User: What chemical problem does a nanobody face at its site on this HPt domain-containing protein from Pedobacter?

Target: MPQPNSYTAPEYEYIDLSYIETLSNGDLAFEKEIVEIFIDQILEDLHLLNTNFNEGNFNQLKQSAHYMLPSISILGLENKLKTELEALDTLDAPYKILKKHVHTITMVCQKARKEAISLVHTL

Starting nanobody: EVQLVESGGGLVQPGGSLTLSCAASGFAFSRYLMAWYRQAPGKKRELVAYILGENYLFYMKSVKGRFTISRDNAKNSVYLQMNSLRAEDTAVYYCAAGLPSENELYWGQGTLVTVSS

The predicted pose of the binder on its target:
Amino acid sequence: MPQPNSYTAPEYEYIDLSYIETLSNGDLAFEKEIVEIFIDQILEDLHLLNTNFNEGNFNQLKQSAHYMLPSISILGLENKLKTELEALDTLDAPYKILKKHVHTITMVCQKARKEAISLVHTL
Amino acid sequence: EVQLVESGGGLVQPGGSLTLSCAASGFAFSRYLMAWYRQAPGKKRELVAYILGENYLFYMKSVKGRFTISRDNAKNSVYLQMNSLRAEDTAVYYCAAGLPSENELYWGQGTLVTVSS
């Protein structure tokens, strides 16, 4: 007979839950709270990142990429964005390449946010 | 070698306050997530609070508004200010440290907090 109320962690394309599961030690209320904070915080992080890029403030772009590292790391996005984050840290890539990296960071984080919103409804 | 040393535990009456401290060594402190966990007898170890960067401050629901986590990167220390203590806060409190990218936590030896009349 099927179990009517069984929770199983879905397989996500972008987010990785293993770190928050380690932190929570199985406490789903904490997992939900962490994911809810990510949903709001990643928007602020992306806004700062894109504002600094669009205004040509490249030293501050590097700083905003560093400020968003907690959000990128808490749901396991670091491995998907390693190349892009390293490029922003060094700032030695051509403008066209930096633009592509900021776009990739933005797209990945937006898709991760969509997955996080879906996840919250299952917690 | 990573070392975390907790202090500040003790016996306190309900409604009282304590400050726990955790001195860290052996790693690049400012890059690490720092956390407090607690374990009451016969219970699972549970996350109480953690701090990562400037913006990731988390508290378990039962302590929110009563406990404050903070860090001092110059002193390689993390703190837990515990106010309005209740009997159910009685536990061994553990300092923990981890890099999010590594899925590992390092643990201190714990400090006992007893909230009793």
């Amino acid at each position: 007979m099927p179990q009517p109320n069984s929770y199983t962690a879905p397989e996500y394309e972008y987010i990785d839950l293993s770190y928050i599961e380690t932190l929570s030690n199985g406490d789903l209320a904490f997992e939900k709270e962490i994911v809810e904070i990510f949903i709001d915080q990643i928007l602020e992080d992306l806004h700062l990142l894109n504002t600094n890029f669009n205004e040509g403030n490249f030293n501050q772009l590097k700083q905003s990429a560093h400020y968003m590292l907690p959000s990128i790391s808490i749901l396991g996005l670091e491995n998907k964005l390693k190349t892009e984050l390293e490029a922003l840290d060094t700032l030695d890539a051509p403008y066209k390449i930096l633009k592509k990296h900021v776009h990739t960071i933005t797209m990945v984080c937006q898709k991760a946010r969509k997955e996080a919103i879906s996840l919250v409804h299952t917690l | 070698e990573v070392q975390l040393v907790e202090s500040g535990g003790g016996l306190v009456q309900p409604g009282g306050s304590l400050t726990l401290s955790c001195a860290a060594s052996g790693f690049a402190f400012s890059r690490y997530l720092m956390a407090w966990y607690r374990q009451a007898p016969g219970k699972k170890r549970e996350l109480v609070a953690y701090i990562l960067g400037e913006n990731y401050l988390f508290y378990m629901k039962s302590v929110k508004g009563r406990f404050t986590i903070s860090r001092d990167n110059a002193k390689n220390s993390v703190y837990l200010q515990m106010n309005s203590l209740r009997a159910e806060d009685t536990a061994v409190y553990y300092c923990a440290a981890g890099l999010p990218s590594e899925n590992e936590l390092y643990w201190g030896q714990g400090t006992l907090v007893t909230v009793s009349s």

Advisor: It has to cover a mostly helical surface where hydrophobic side chains lie among polar and acidic ones. Burying the greasy groups is generally favorable, but polar groups that lose their water need new partners. All structures and binding effects here are predicted, not measured. Numbering runs sequentially along each chain and follows no antibody scheme.

User: With the starting nanobody as the parent sequence, what does L52I do?

Advisor: Leu52, in the binder's CDR2 loop, rests against target Pro70. The mutant scores below the parent sequence. It cannot be placed reliably on the target, so its contacts are unknown. Isoleucine is as large as leucine but branches nearer the backbone, which suggests that shape matters here.

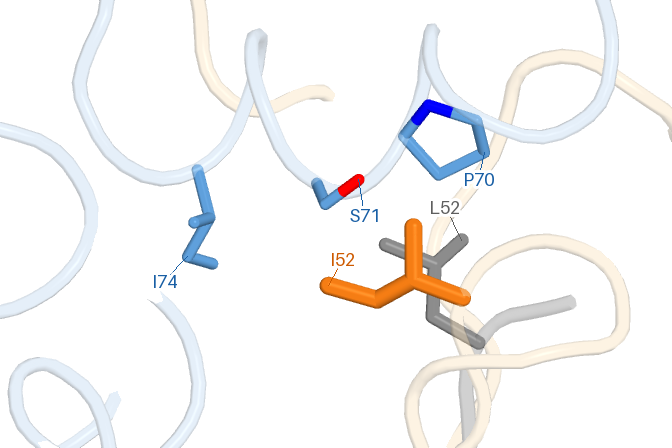
L52I is shown near target Pro70, Ser71 and Ile74, with the old side chain gray, the new one orange and target residues blue. Only one of the repeated predictions is pictured each time, with dashes for its possible hydrogen bonds; the text counts only contacts that most of the models share.

User: What about Y56L+N103Y?

Advisor: Binder Tyr56, in CDR2, lies against target Ile37, Gln41, Pro70, Ser71 and Ile74 and hydrogen-bonds to that serine. Binder Asn103, in CDR3, meets target Tyr19. The pair comes out behind in the prediction, with no dependable geometry. Losing the ring and hydroxyl at 56 may be costly, but either swap could be responsible.

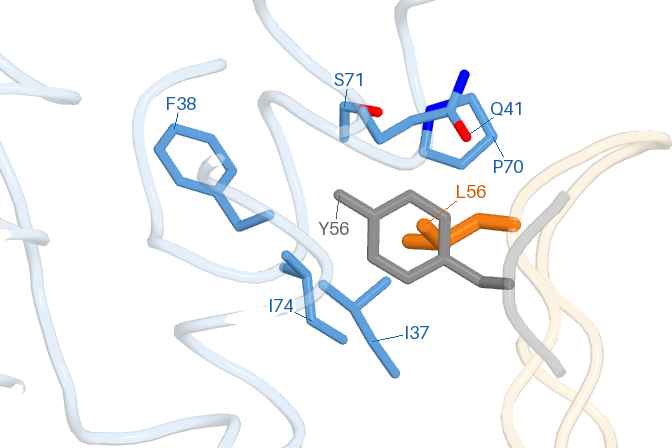
Y56L is shown among target Ile37, Gln41, Pro70, Ser71 and Ile74.

User: And G53L+Y56F?

Advisor: Binder Gly53, in CDR2, grazes target Pro70, while binder Tyr56 has the packing and hydrogen bond just described. This mutant scores below the parent sequence, and its placement is uncertain. Phenylalanine lacks the hydroxyl and leucine adds bulk where there was none, so there are two plausible causes.

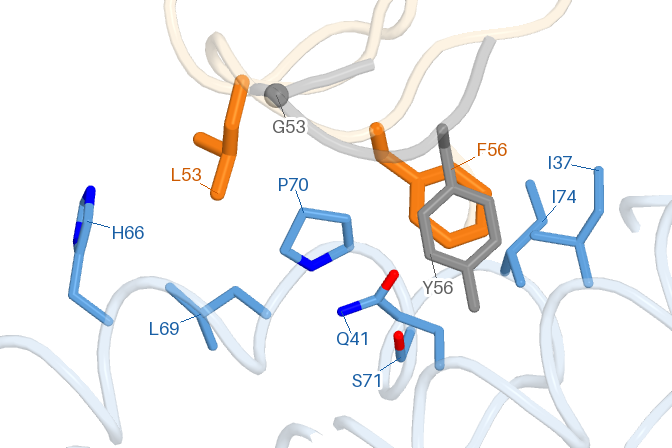
G53L+Y56F is shown with target Ile37, Gln41, Pro70 and Ser71.

User: How does G53A fare?

Advisor: This adds just a methyl group to the binder glycine beside target Pro70. It comes out behind in the prediction. No trustworthy structure shows why, but the loop may need glycine's small size or backbone freedom.

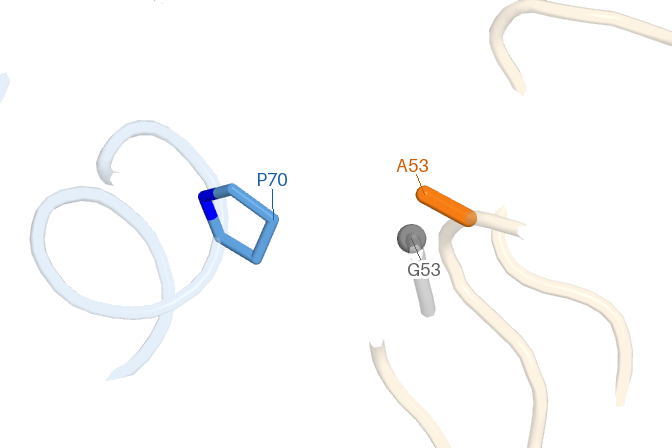
G53A is shown beside target Pro70.

User: What happens with L57M+L99W?

Advisor: Both binder leucines are peripheral: Leu57 in CDR2 brushes target Ile37, and Leu99 in CDR3 brushes target Tyr19. The mutant scores far below the parent sequence and has no reliable placement. Such light contacts do not explain so large a drop.

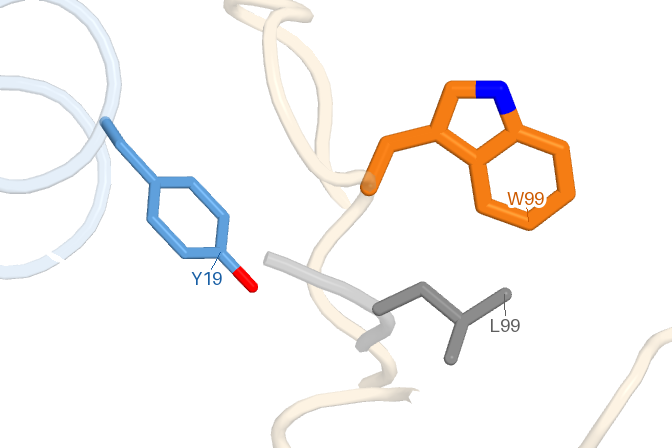
L99W is shown beside target Tyr19.

User: And with N55D+N103G?

Advisor: Binder Asn55, in CDR2, sits against target Gln41, and binder Asn103 against target Tyr19. The prediction puts this pair behind and leaves its contacts unresolved. A new charge or a looser CDR3 could be the cause, and this mutant cannot separate them.

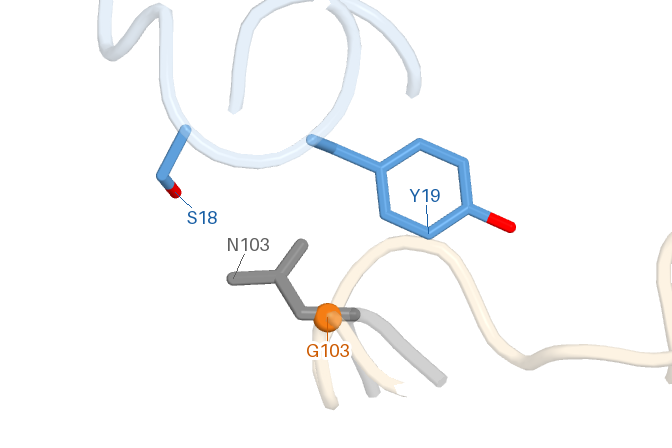
N103G is shown near target Ser18 and Tyr19.

User: What does Y56V+L99M do?

Advisor: Binder Tyr56 spans the target patch around Ile37 and Ser71, while binder Leu99 only skims target Tyr19. The mutant comes out far behind, without a credible bound arrangement. Valine has neither tyrosine's reach nor its hydroxyl, though the swap at 99 may also contribute.

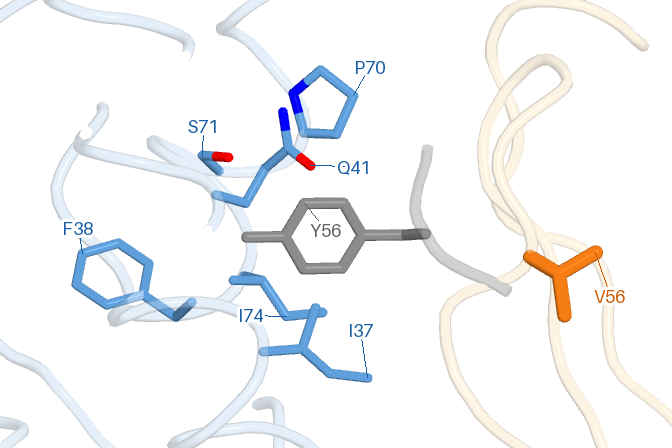
Y56V is laid onto the earlier design's pose, near target Ile37, Gln41, Pro70 and Ser71.

User: What about L105W?

Advisor: Binder Leu105, in CDR3, contacts target Thr22 and Leu23. The mutant scores about level with the parent sequence and is not kept. Tryptophan lies against target Tyr19 and Leu23, apparently trading one contact for another of similar worth.

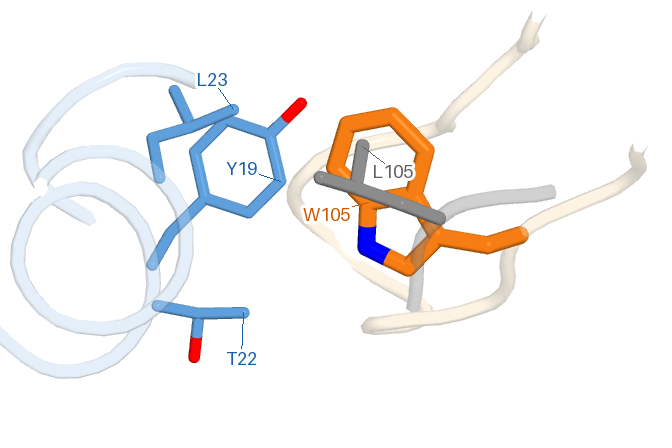
L105W is shown with target Tyr19, Thr22 and Leu23.

User: How does L52T+G53R compare?

Advisor: Both binder positions face target Pro70, Leu52 closely and Gly53 lightly. The pair comes out behind in the prediction, and its position on the target is unclear. Early branching at 52 and loss of glycine at 53 are both plausible causes, given the single swaps there.

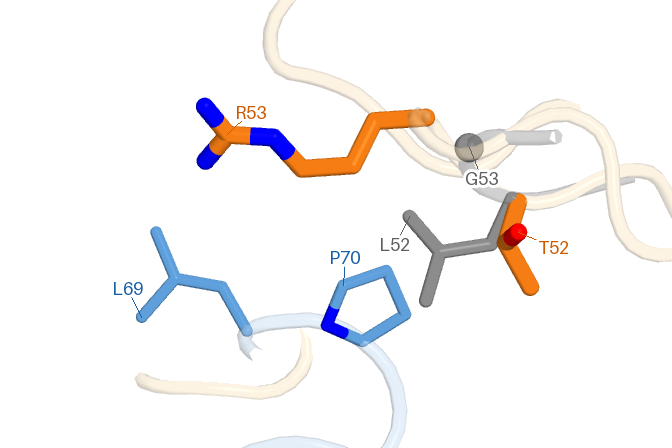
L52T+G53R is laid onto the earlier design's pose, beside target Leu69 and Pro70.

User: And Y59V+P100M?

Advisor: Binder Tyr59, in CDR2, has no consistent target contact, while binder Pro100, in CDR3, rests on target Tyr19 and Ser73. The prediction is essentially unchanged, so neither swap is kept. Valine also lacks a steady contact, and methionine retains only target Tyr19, suggesting some tolerance at both positions.

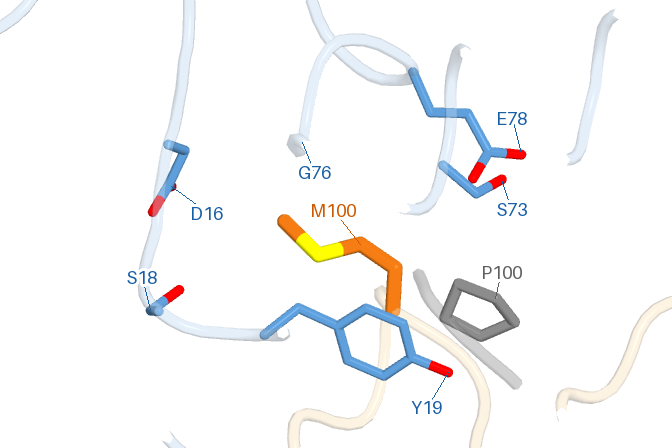
P100M is shown near target Tyr19, Ser73 and Glu78.

User: What comes of N55Y+P100S?

Advisor: Binder Asn55 touches target Gln41, and binder Pro100 touches target Tyr19 and Ser73. This mutant roughly ties with the parent sequence, which remains the starting nanobody. Both new residues keep those partners, and the serine adds a hydrogen bond to target Glu78. That bond may do little more than replace bonds to water.

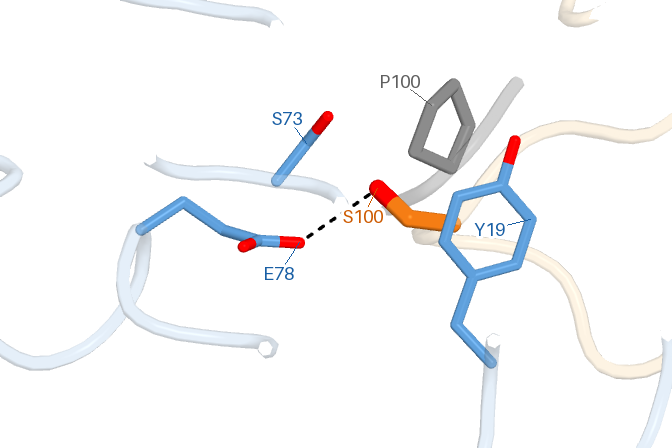
P100S is shown with target Tyr19, Ser73 and Glu78.

User: What about L52Y?

Advisor: Binder Leu52 leans on target Pro70. The mutant comes out far ahead in the prediction and becomes the parent sequence. Tyrosine keeps that contact and hydrogen-bonds to target Ser73. Elsewhere, binder Pro100 gains target Ile74, the backbone of binder Ser101 hydrogen-bonds to target Asn79, and binder Leu105 loses target Thr22. Aromatic faces pair well with proline rings, so tyrosine probably fits better here while offering a polar tip to the neighboring serine.

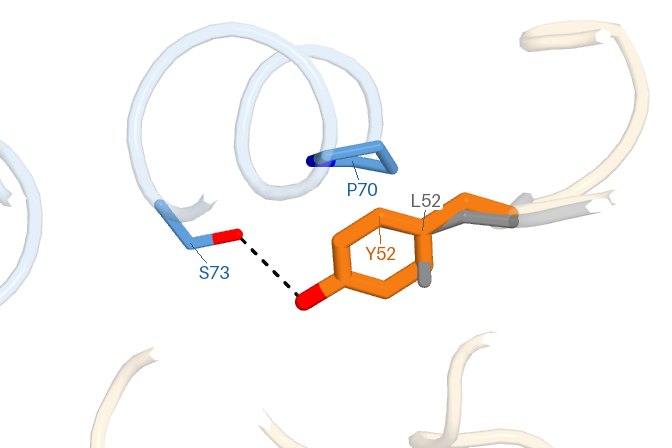
L52Y is shown beside target Pro70 and Ser73.

User: How does Y56T+F58G fare?

Advisor: In the new parent sequence, binder Tyr56 contacts target Ile37, Gln41, Pro70 and Ser71, and its CDR2 neighbor Phe58 covers target Phe30, Glu33 and Ile34. The mutant scores above the parent sequence, and both swaps carry forward.

Threonine hydrogen-bonds to target Gln41, while glycine only skims the surface. Binder Leu33 in CDR1 gains target Ile74, and the binder's framework Leu47 gains target Leu23 and Ser24, although binder Tyr52 loses its hydrogen bond to target Ser73. Removing two rings may let the nanobody settle differently, but neither swap can be credited alone.

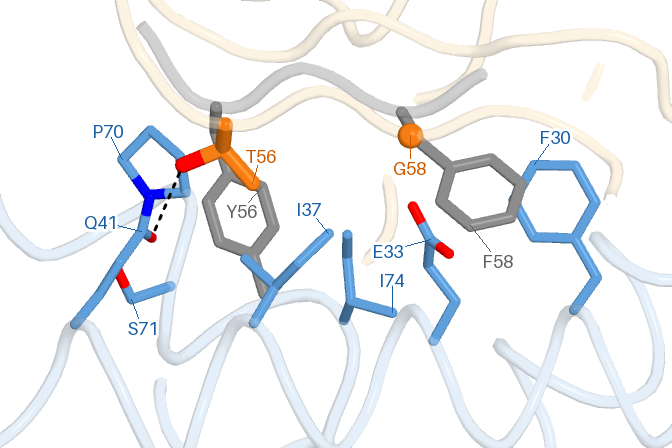
Y56T+F58G is shown with target Phe30, Glu33, Ile37, Gln41 and Ser71.

User: What does Y59L+L105P do?

Advisor: Binder Tyr59 now brushes target Phe30 and Glu33, and binder Leu105 lightly meets target Tyr19, Thr22 and Leu23. The pair falls far behind in the prediction and cannot be positioned with confidence. Those faint contacts do not account for it. Proline might distort the end of CDR3, since it restricts the backbone and lacks an amide hydrogen, but its effect is not isolated.

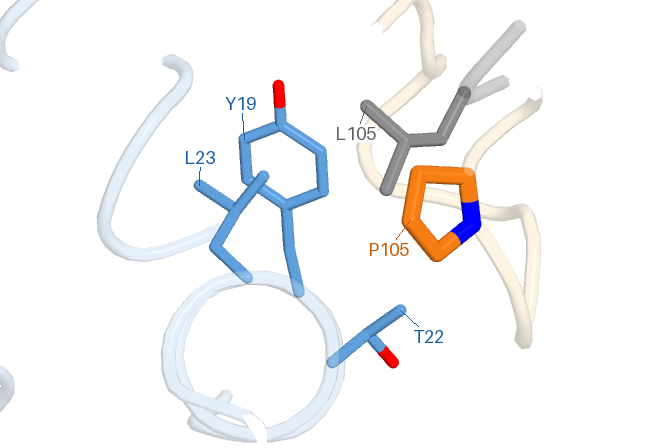
L105P is shown near target Tyr19, Thr22 and Leu23.

User: And Y52P?

Advisor: Binder Tyr52 now lies across target Pro70, Ser73 and Ile74. The mutant scores far below the parent sequence. Proline retains only target Pro70, and the binder's framework residues Tyr37, Arg45 and Leu47 lose contacts with target Leu23, Asn25 and Ser24, respectively. New contacts from binder Tyr50, Thr56 and Asn103 apparently do not compensate. The tyrosine ring probably helps seat the whole nanobody, though proline may also reshape the loop.

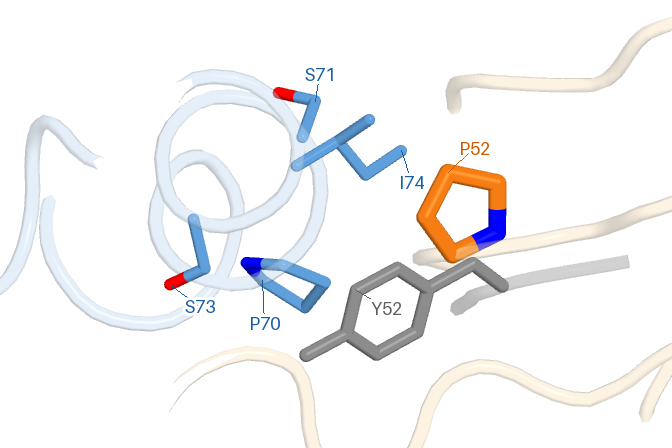
Y52P is shown with target Pro70, Ser71, Ser73 and Ile74.

User: What happens with T56Y+L57Y?

Advisor: Binder Thr56 hydrogen-bonds to target Gln41, and binder Leu57 grazes target Ile37. This mutant comes out ahead and becomes the parent sequence.

The restored Tyr56 nestles among target Ile37, Phe38, Gln41, Pro70, Ser71 and Ile74, again hydrogen-bonding to the serine, while binder Tyr57 stays peripheral. Binder Tyr50 trades target Ile74 for Leu23, binder Glu54 reaches target Tyr67, and binder Asn55 hydrogen-bonds to target Gln41. Binder Leu33 and Leu47 lose target Ile74 and Ser24, respectively. The contacts point to position 56 as the likelier source of the gain, though the swaps come together.

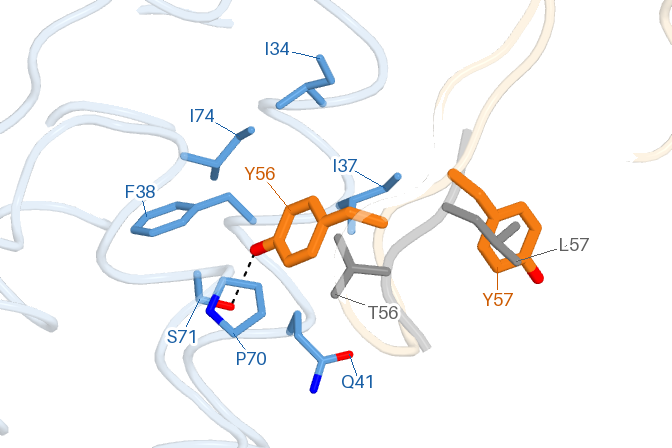
T56Y+L57Y is shown among target Ile37, Phe38, Gln41, Pro70, Ser71 and Ile74.

User: What about N55D?

Advisor: Binder Asn55 now hydrogen-bonds to target Gln41 and Tyr67. The mutant scores about the same as the parent sequence and is not kept. Aspartate holds its packing and hydrogen bond with target Gln41 but loses the bond to Tyr67, suggesting that neither that bond nor a neutral side chain is essential here.

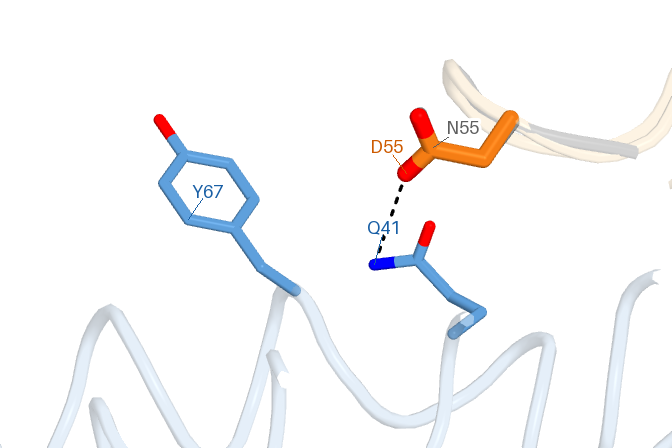
N55D is shown beside target Gln41 and Tyr67.

User: And R31Y+E104F?

Advisor: Binder Arg31, in CDR1, makes no lasting target contact, and binder Glu104, in CDR3, just brushes target Tyr19. The mutant comes out about even, so the parent sequence stays. Neither ring engages the target more than the residue it replaces, which probably explains the tie.

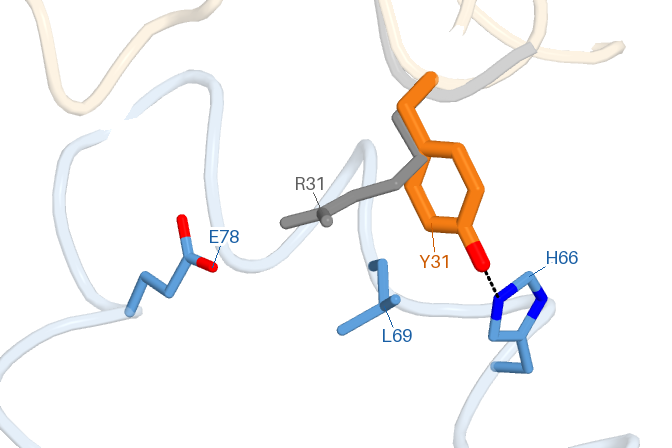
R31Y is shown with target His66, Leu69 and Glu78.

User: Which design is best overall?

Advisor: The one carrying L52Y+L57Y+F58G, with position 56 back at its original tyrosine. It scores far above the starting nanobody, and its interface is predicted with confidence.

Its sequence is: EVQLVESGGGLVQPGGSLTLSCAASGFAFSRYLMAWYRQAPGKKRELVAYIYGENYYGYMKSVKGRFTISRDNAKNSVYLQMNSLRAEDTAVYYCAAGLPSENELYWGQGTLVTVSS

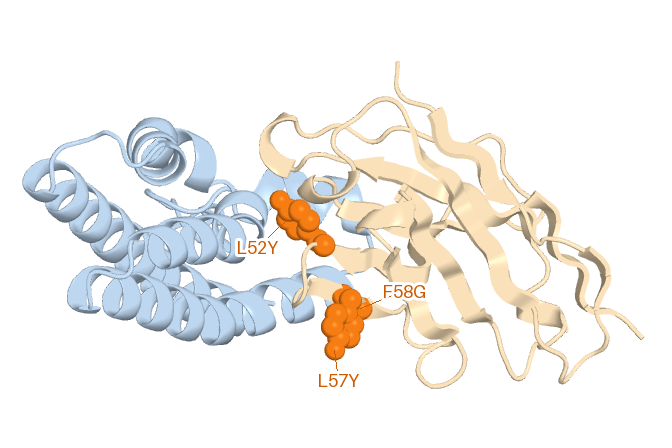
The whole final complex is shown with the target pale blue, the binder pale orange and side chains that differ from the start as orange spheres.

User: So what does this target want from a binder?

Advisor: The predictions favor aromatic side chains with polar tips in CDR2. The clearest case is binder Tyr52, lying over target Pro70, Ser73 and Ile74. Binder Tyr56 fills the neighboring patch and hydrogen-bonds to target Ser71, although it is never changed alone and threonine is workable alongside Gly58. Glycine is favored at binder position 53, and possibly at 58, where the evidence comes from a paired swap.

Around that center, binder Leu33, Tyr37, Leu47, Tyr50 and Met60 together cover target Leu23, Phe30 and Ile34. Binder Tyr37 also hydrogen-bonds to the backbone of target Leu23, and binder Lys64 forms a salt bridge with target Glu33. These binder positions are never varied, so their value is inferred from contacts. In CDR3, binder Pro100 and Asn103 cover target Tyr19. Both mutants that replace Asn103 score lower, though each carries another swap, whereas binder positions 55 and 100 appear fairly tolerant.

The predictions argue against isoleucine or proline at binder position 52 and added bulk at 53. Less certainly, they disfavor threonine at 52, leucine, valine or phenylalanine at 56, replacing Leu99, and proline at 105. Rings added at the margins, at 31, 104 or 105, bring no predicted gain in binding.